# Nanobody mutations at the Cse2/CasB interface

The target is the type I-E CRISPR-associated protein Cse2/CasB from Pseudomonadota.

Target sequence: MAHSRSTLHRRCVMPDAEEDLRYPADLAPSLAAALHSEGFPNGDRAALKRMGISGRTPLAYWRFLLRRVPERWQGDRYRLGWRTLICALALQHQSPQDGHRPLGRALAELGFSEARLEGLLAAEARVLATLMLRAARRIAAQRVRCDWRDFAQLLFAFNDDSRERINERIARDFYHISTIKPTAA

Starting nanobody, numbered sequentially along its chain: DVQLVESGGGLVQAGGSLRLSCAASGFILRYFSNYWGRQAPGKGREWVSGIKWFGGTTAYASSVKGRFTISRDNAKNTLYLQMNNLKPEDTALYYCAREDFSGWDPLSLYWGQGTQVTVSS

Predicted complex (target, then binder):
Amino acid sequence: MAHSRSTLHRRCVMPDAEEDLRYPADLAPSLAAALHSEGFPNGDRAALKRMGISGRTPLAYWRFLLRRVPERWQGDRYRLGWRTLICALALQHQSPQDGHRPLGRALAELGFSEARLEGLLAAEARVLATLMLRAARRIAAQRVRCDWRDFAQLLFAFNDDSRERINERIARDFYHISTIKPTAA
Amino acid sequence: DVQLVESGGGLVQAGGSLRLSCAASGFILRYFSNYWGRQAPGKGREWVSGIKWFGGTTAYASSVKGRFTISRDNAKNTLYLQMNNLKPEDTALYYCAREDFSGWDPLSLYWGQGTQVTVSS
């Protein structure tokens, strides 16, 4: 007998709680899993793929965001970032998350030029979001898996120090520079 | 395929304990909110306990609070319900569930097949 679905009484909604995640980007793997879960409505996923970063926001976006993003991160400062990230993740094929493959490494393997990388790392606001969606479409076209936490960190780096840190990490990963562990010689 | 397979049910004397397991396959358990529900003879299915996908927050129905503990082992992709101080009123078919996006209702759940718990007086 196949598994069944049913709806609990509305008063059974679990309360929000203190979370062990530090910032919005930590949600990226779980958002990817939800968007690609068995049963996720194809019409809603298609709407999320098409929404981009401008124009009216489809109802599918609000249904998903209000359900999966904690209220503390639903404010106006996060709206462009979430719209960009959710659209980008919806564009991917199943199982897009790979925590062992940093975004910078994926961009290098996709053949990004240093000039394209520099333009991405210098971009802000809507220009950044536009360039990030272009990158996400290329990632999808090549069926590359990567760590979407890096993608999200770039979108949510609201101050210069945070932006510089994520830029440095992306650049380091792009050139495949790793920490060399000292060995006894 | 998404599967939820409950086990650990059985016959137990009042005051006793049981630990229910729910083995999940086809998805990563920790990325979804998970639940236990139960259905006693002649009654509808009722919520027993839940664990939120984010932050690990747990919640319990008033009838089981303090006696039941929900937990999960992410390495084994398994949900648990530890049931202590069992009462005859706890006799029911126990189901695990995962949140379900097909209905877009946050209370819409995807249920397993259930495991029988019978508490004798």

Every binding outcome here is computed from predicted structures, and nothing is measured.

## Design 1

Does the binder's p.Trp53Asp mutation improve binding to the target?

No, a regression is predicted. In CDR2, Trp53 rests against target Leu27, Ser30 and Arg68, whereas the aspartate variant cannot be placed reliably. A small, charged side chain probably covers this partly nonpolar patch poorly. The starting nanobody remains the parent sequence.

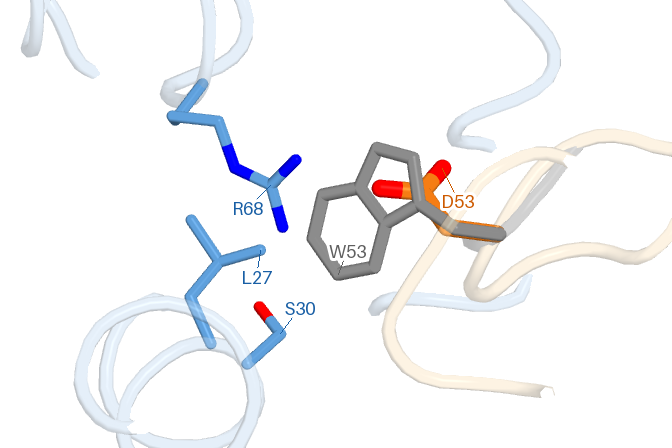
Binder p.Trp53Asp, with the old side chain gray, the new one orange, and target Leu27, Ser30 and Arg68 blue. Only one of the repeated predictions is pictured each time, with dashes for its possible hydrogen bonds; a bond that most other predictions lack is treated as absent in the text.

## Design 2

In which direction do p.Ala59Tyr, p.Arg98Gln and p.Pro106Leu shift the binder's affinity?

Sharply downward, by prediction. The original residues only graze the target: Ala59 (CDR2) at Met14 and Pro15, Arg98 (CDR3) at Ser37 and Glu38, and Pro106 (CDR3) at Arg67. The variant has no dependable pose, which such light contacts do not explain.

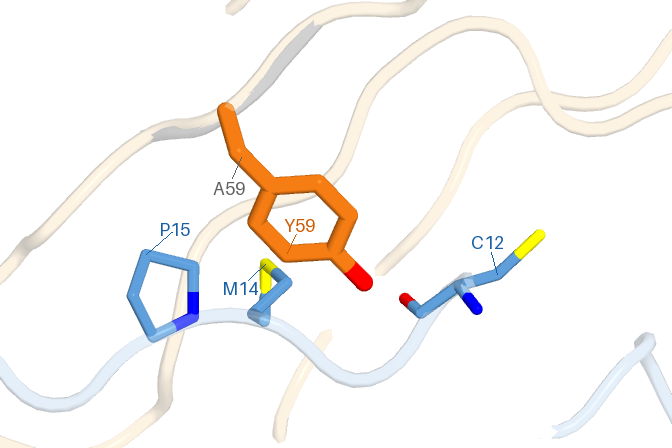
Binder p.Ala59Tyr overlaid on the parent pose, near target Cys12, Met14 and Pro15.

## Design 3

Are p.Asp100Asn and p.Trp104Ile bad news for the binder?

Yes, predicted binding weakens, and the pose becomes uncertain. In the parent's CDR3, Asp100 forms a salt bridge with target Arg5. Binder Trp104 nestles among target Phe40, Pro41, Arg63 and Phe64 and hydrogen-bonds to Asp44. Asparagine lacks the charge, and isoleucine lacks the ring and its hydrogen-bond donor, so either could contribute.

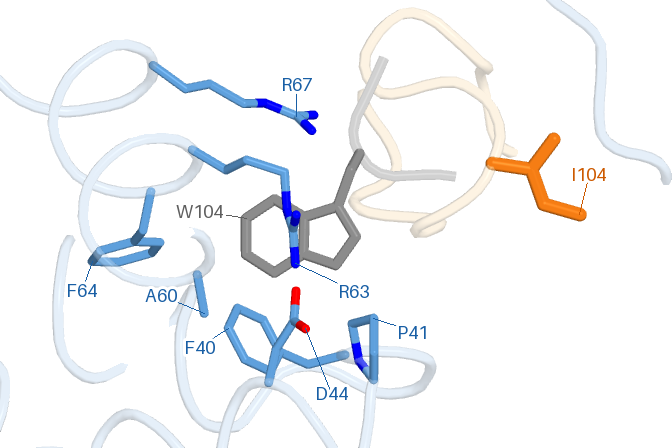
Binder p.Trp104Ile overlaid on the parent pose, near target Phe40, Pro41, Asp44, Arg63 and Phe64.

## Design 4

Does a binder with p.Tyr31Leu, p.Gly55Asn and p.Leu107Val show enhanced affinity over the parent sequence?

No, predicted affinity is greatly diminished. Tyr31 in CDR1 lies along target Pro29, Ser30 and Ala33, and binder Gly55 brushes target Glu19. Binder Leu107 pairs its backbone with target Leu8 and touches Val13. Smaller side chains at 31 and 107 may loosen the packing, but no reliable pose confirms this.

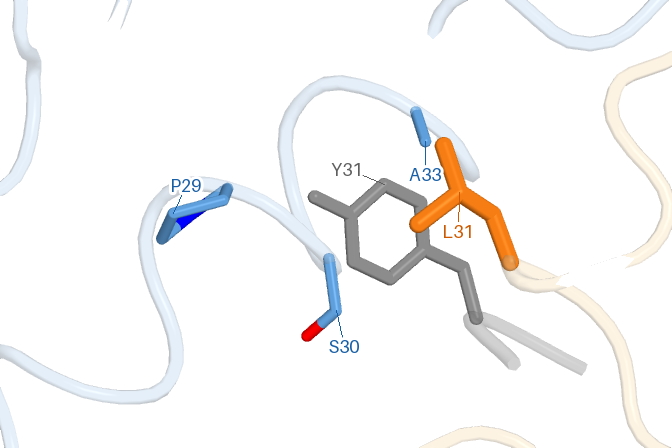
Binder p.Tyr31Leu beside target Pro29, Ser30 and Ala33.

## Design 5

How does p.Tyr31Phe alter the binder's interaction with the target?

The modelled interaction is diminished, with no trustworthy placement. Phenylalanine retains the ring that meets target Pro29, Ser30 and Ala33, so the hydroxyl appears to matter. The contacts do not show why, since the parent's hydrogen bond to target Arg68 is a backbone contact.

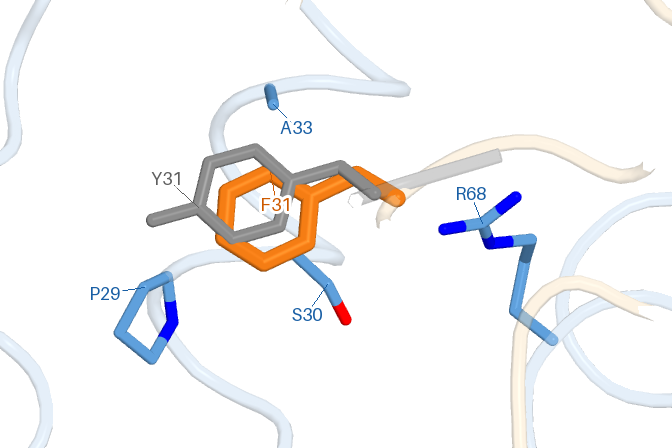
Binder p.Tyr31Phe beside target Pro29, Ser30, Ala33 and Arg68.

## Design 6

How does a nanobody with p.Trp53Ala, p.Gly55Thr and p.Ser108Asp bind compared with the parent sequence?

It is predicted to bind far more weakly, and its pose is unresolved. Binder Gly55 and Ser108 only skim target Glu19 and Ser6, respectively. Losing the ring against target Leu27, Ser30 and Arg68 is a plausible cause, as in design 1, though the other mutations may contribute.

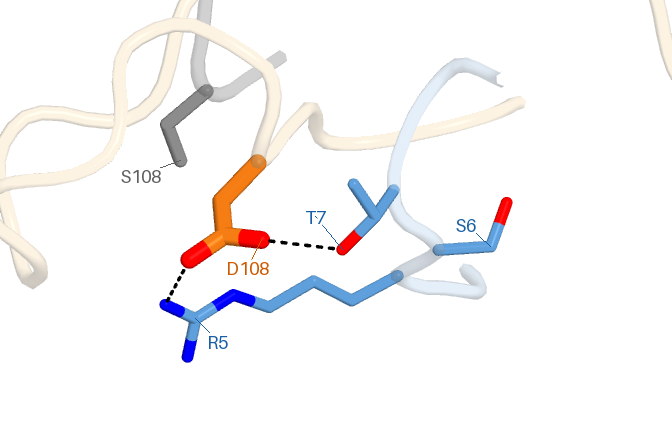
Binder p.Ser108Asp near target Arg5, Ser6 and Thr7.

## Design 7

Do p.Ser102Ile and p.Trp104Glu improve the nanobody's binding?

No, a large regression is predicted, without a settled pose. Isoleucine lacks the hydroxyl of Ser102, which hydrogen-bonds to target Arg5. Glutamate replaces the ring lying against target Phe40 and Phe64 and could repel target Asp44. These effects cannot be separated here.

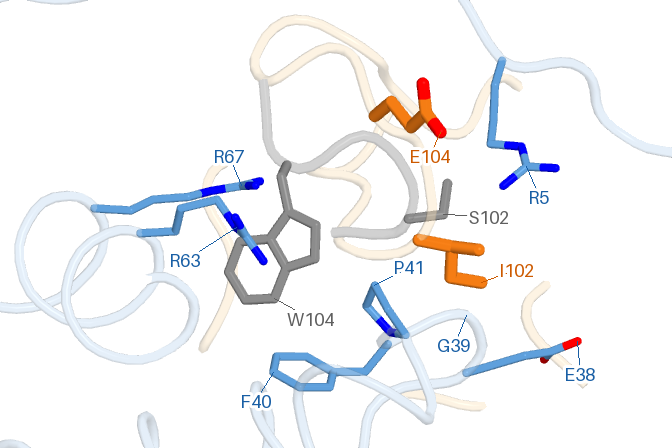
Binder p.Trp104Glu and p.Ser102Ile overlaid on the parent pose, near target Arg5, Phe40, Pro41 and Arg63.

## Design 8

Which way do p.Tyr35Ser, p.Glu99Asp and p.Tyr110Thr move the binder's affinity?

Downward; affinity is expected to drop. Binder Tyr35 leans on target Met14, binder Tyr110 on target Arg5, and binder Glu99 forms salt bridges with target Arg67 and Arg68. Each replacement is shorter and may fail to reach its partners, although the new pose is too uncertain to tell.

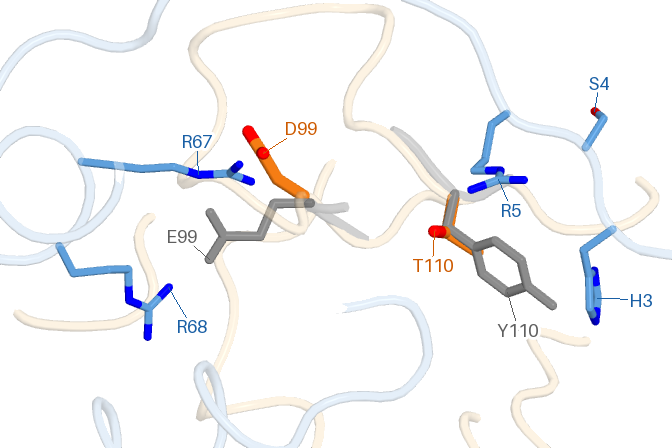
Binder p.Tyr110Thr and p.Glu99Asp overlaid on the parent pose, near target Arg5, Arg67 and Arg68.

## Design 9

Is p.Phe54Leu bad news for the binder?

No, it is good news for predicted binding. In CDR2, Phe54 contacts target Glu19, Leu21, Leu27 and Pro70, while Leu54 keeps just Leu21 and Leu27. A branched aliphatic side chain may fit these target leucines better than a flat ring. This design becomes the parent sequence.

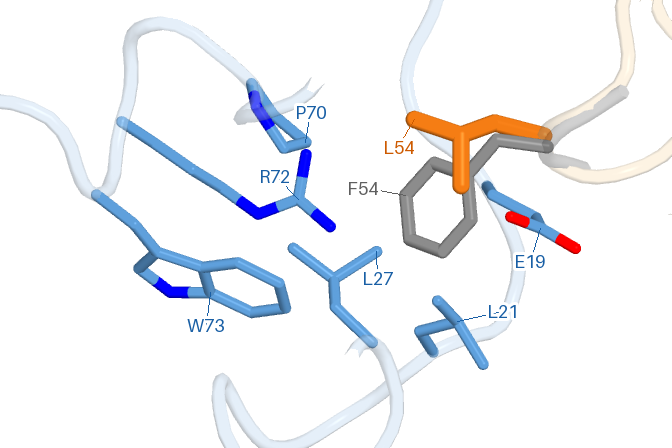
Binder p.Phe54Leu among target Glu19, Leu21, Leu27 and Pro70.

## Design 10

Does a binder with p.Tyr35Phe, p.Glu99His and p.Phe101Ile show enhanced affinity over the parent sequence?

No, computed affinity is much diminished, and no clear pose emerges. Binder Tyr35 touches target Met14, and phenylalanine preserves its ring. Histidine removes the charge facing target Arg67 and Arg68, while isoleucine removes the ring lying against those arginines, Ala34 and Phe40. The CDR3 mutations seem likelier causes, but neither is isolated.

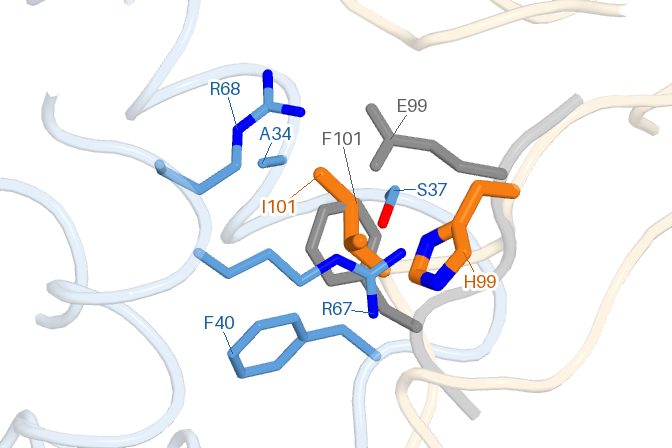
Binder p.Phe101Ile and p.Glu99His overlaid on the parent pose, near target Ala34, Phe40, Arg67 and Arg68.

## Design 11

How do p.Gly55Asn, p.Asp100Ser and p.Ser102Ala alter the binder's interaction with the target?

The predicted interaction is enhanced. Position 55 trades a backbone hydrogen bond to target Glu19 for packing against Asp20, and binder Thr57 leaves target Ala17. Ser100 gives up the salt bridge to target Arg5 but retains the backbone hydrogen bond to Arg67. Position 102 hardly meets the target before or after.

The salt bridge thus appears dispensable, though the contacts do not explain the gain. All three mutations enter the parent sequence.

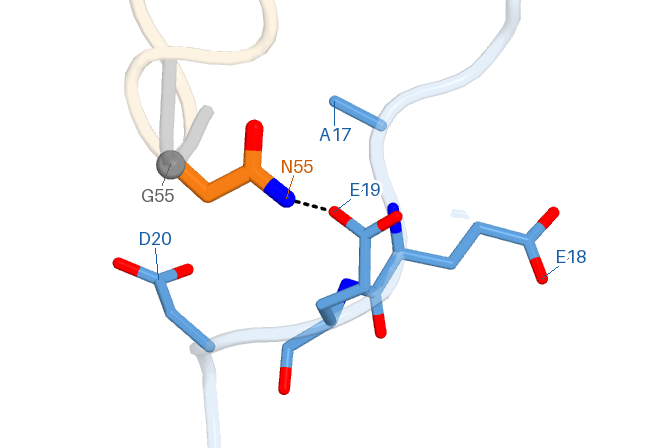
Binder p.Gly55Asn beside target Ala17, Glu18, Glu19 and Asp20.

## Design 12

How does a nanobody with p.Trp53Phe and p.Asn55Gly bind compared with the parent sequence?

It is predicted to bind more tightly. Phe53 stays against target Arg68 but releases Leu27 and Ser30, which binder Leu54 picks up. The restored Gly55 only grazes target Asp20, and binder Ser108 gains a hydrogen bond to target Arg5. The smaller ring may make room for Leu54, or glycine may relax the loop. Both mutations are carried forward.

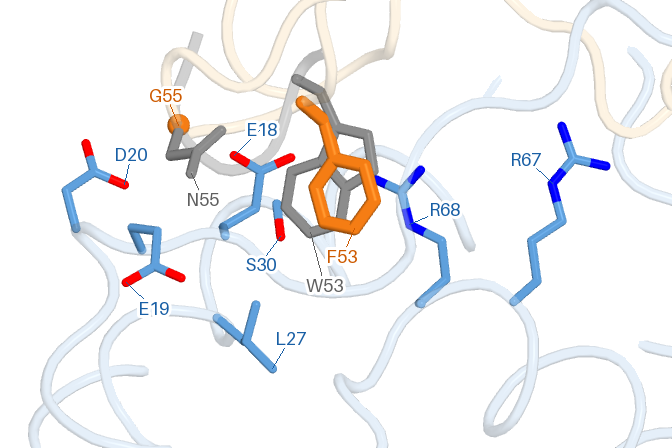
Binder p.Trp53Phe and p.Asn55Gly near target Asp20, Leu27, Ser30 and Arg68.

## Design 13

Do p.Phe53Trp and p.Thr57Ser improve the nanobody's binding?

No, the prediction is a regression. Trp53 contacts target Arg68 as phenylalanine does, gaining no partner for its bulk. Ser57 settles against target Ala17, which threonine only brushes, while binder Ser108 loses its packing against target Arg5. This fits a preference for Phe53 without isolating it.

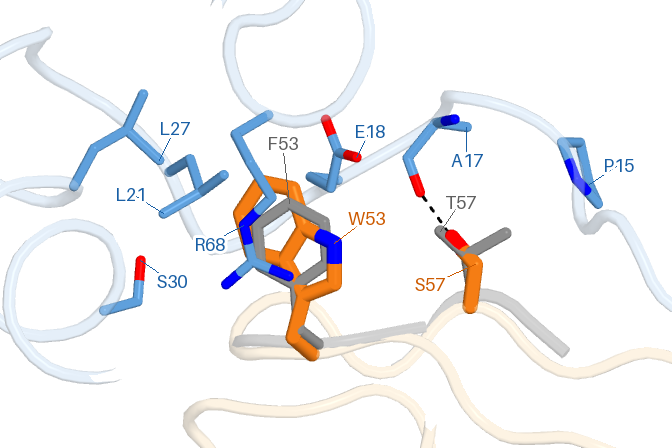
Binder p.Phe53Trp and p.Thr57Ser near target Ala17, Leu27, Ser30 and Arg68.

## Design 14

In which direction do p.Phe101Trp and p.Pro106Ile shift the binder's affinity?

Steeply downward, by prediction. Trp101 retains target Ala34, Phe40, Arg67 and Arg68 and adds Phe64. Ile106 reaches target Val13 and Arg67, where proline has no lasting contact. The added contacts do not explain the loss; the larger ring may crowd the site, or proline may help shape CDR3.

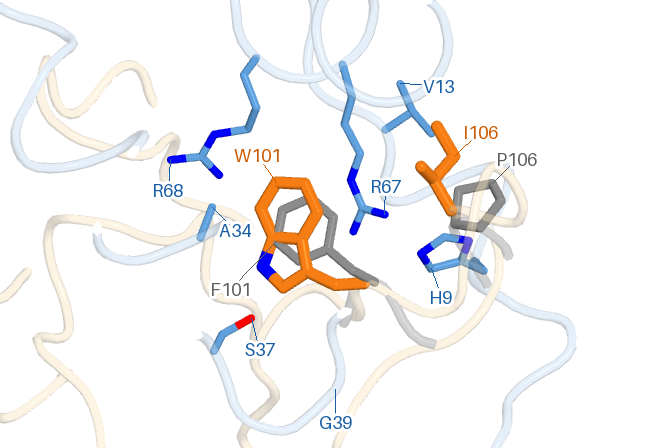
Binder p.Phe101Trp and p.Pro106Ile near target Val13, Ala34, Arg67 and Arg68.

## Design 15

Is p.Ile51Val bad news for the binder?

It is neither good nor bad, as predicted binding stays about the same. Ile51 in CDR2 scarcely reaches target Met14, and valine makes no persistent contact, so there is probably little to lose. The parent sequence keeps isoleucine.

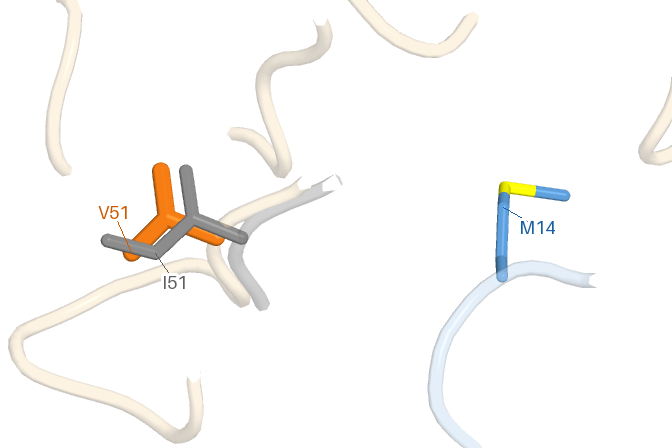
Binder p.Ile51Val near target Met14.

## Design 16

Does a binder with p.Glu99Arg and p.Leu107Ser show enhanced affinity over the parent sequence?

No, expected affinity is greatly diminished, and the binder cannot be placed with confidence. Arginine probably turns the salt bridges with target Arg67 and Arg68 into repulsion. Serine also removes the nonpolar side chain resting on target Leu8, so both mutations could be costly.

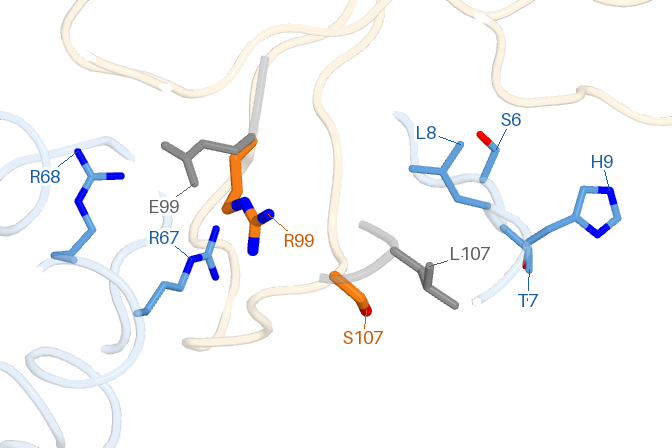
Binder p.Glu99Arg and p.Leu107Ser overlaid on the parent pose, near target Leu8, Arg67 and Arg68.

## Design 17

How do p.Leu54Phe, p.Trp104Tyr and p.Ser108Asp alter the binder's interaction with the target?

The computed interaction is diminished. Phe54 keeps leucine's partners, and Asp108 forms a salt bridge with target Arg5 in place of serine's hydrogen bond and packing. Tyr104 still hydrogen-bonds to target Asp44 but loses Phe40, Phe64 and Arg67. This reduced coverage may explain the decline, although design 9 suggests that Phe54 also costs something.

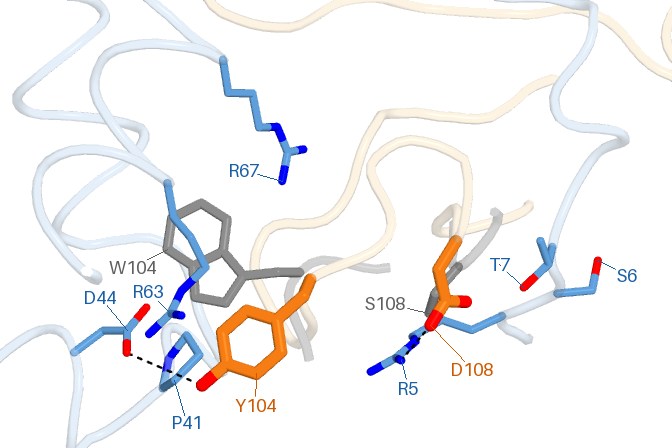
Binder p.Trp104Tyr and p.Ser108Asp near target Arg5, Pro41, Asp44 and Arg63.

## Design 18

How does a nanobody with p.Leu54Gly and p.Leu109Ile bind compared with the parent sequence?

It is predicted to bind much more weakly. Gly54 gives up target Leu21, Leu27 and Ser30, and Ile109 loses target Leu8. Binder Leu107 and Ser108 also release target Leu8 and Arg5, respectively. Lost packing in CDR2, CDR3 or both is the likely cause.

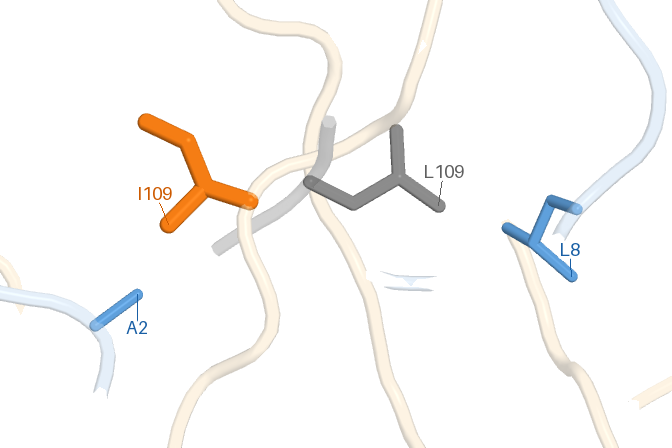
Binder p.Leu109Ile near target Ala2 and Leu8.

## What this target wants from a binder

Design 12 is the best overall and is predicted to bind far better than the start. It carries p.Trp53Phe, p.Phe54Leu, p.Asp100Ser and p.Ser102Ala.

Final sequence: DVQLVESGGGLVQAGGSLRLSCAASGFILRYFSNYWGRQAPGKGREWVSGIKFLGGTTAYASSVKGRFTISRDNAKNTLYLQMNNLKPEDTALYYCARESFAGWDPLSLYWGQGTQVTVSS

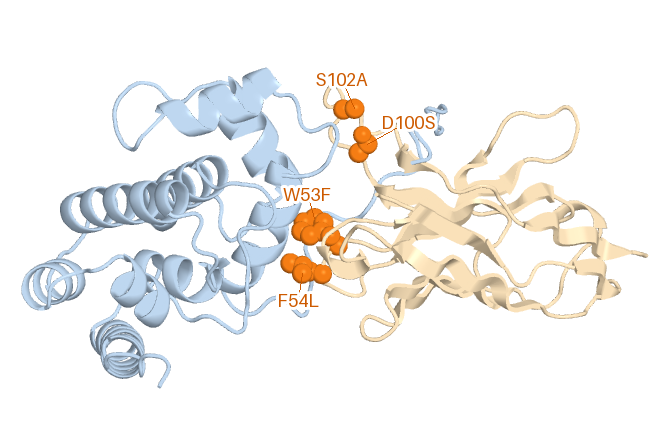
The final complex, with the target pale blue, the binder pale orange and side chains that differ from the start as orange spheres.

In CDR3, the predictions favor an acidic Glu99 facing target Arg67 and Arg68, and an aromatic Phe101 against target Ala34 and Phe40. Binder Trp104 combines broad packing with a hydrogen bond to target Asp44. Binder Leu107 and Leu109 cover target Leu8, while binder Ser108 hydrogen-bonds to target Arg5. Small, neutral residues suffice at binder positions 100 and 102.

In the other loops, they favor Tyr31 along the target helix at Pro29 to Ala33, Phe53 against target Arg68, and an aliphatic Leu54 against target Leu21 and Leu27.

They argue against shortening or reversing the acidic side chain at binder position 99, removing the ring at 53, dropping the hydroxyl at 31, replacing Phe101 or Trp104, and trimming the contacting leucines. Most of these preferences are inferred from combined mutations, and extra contacts alone do not ensure better predicted binding.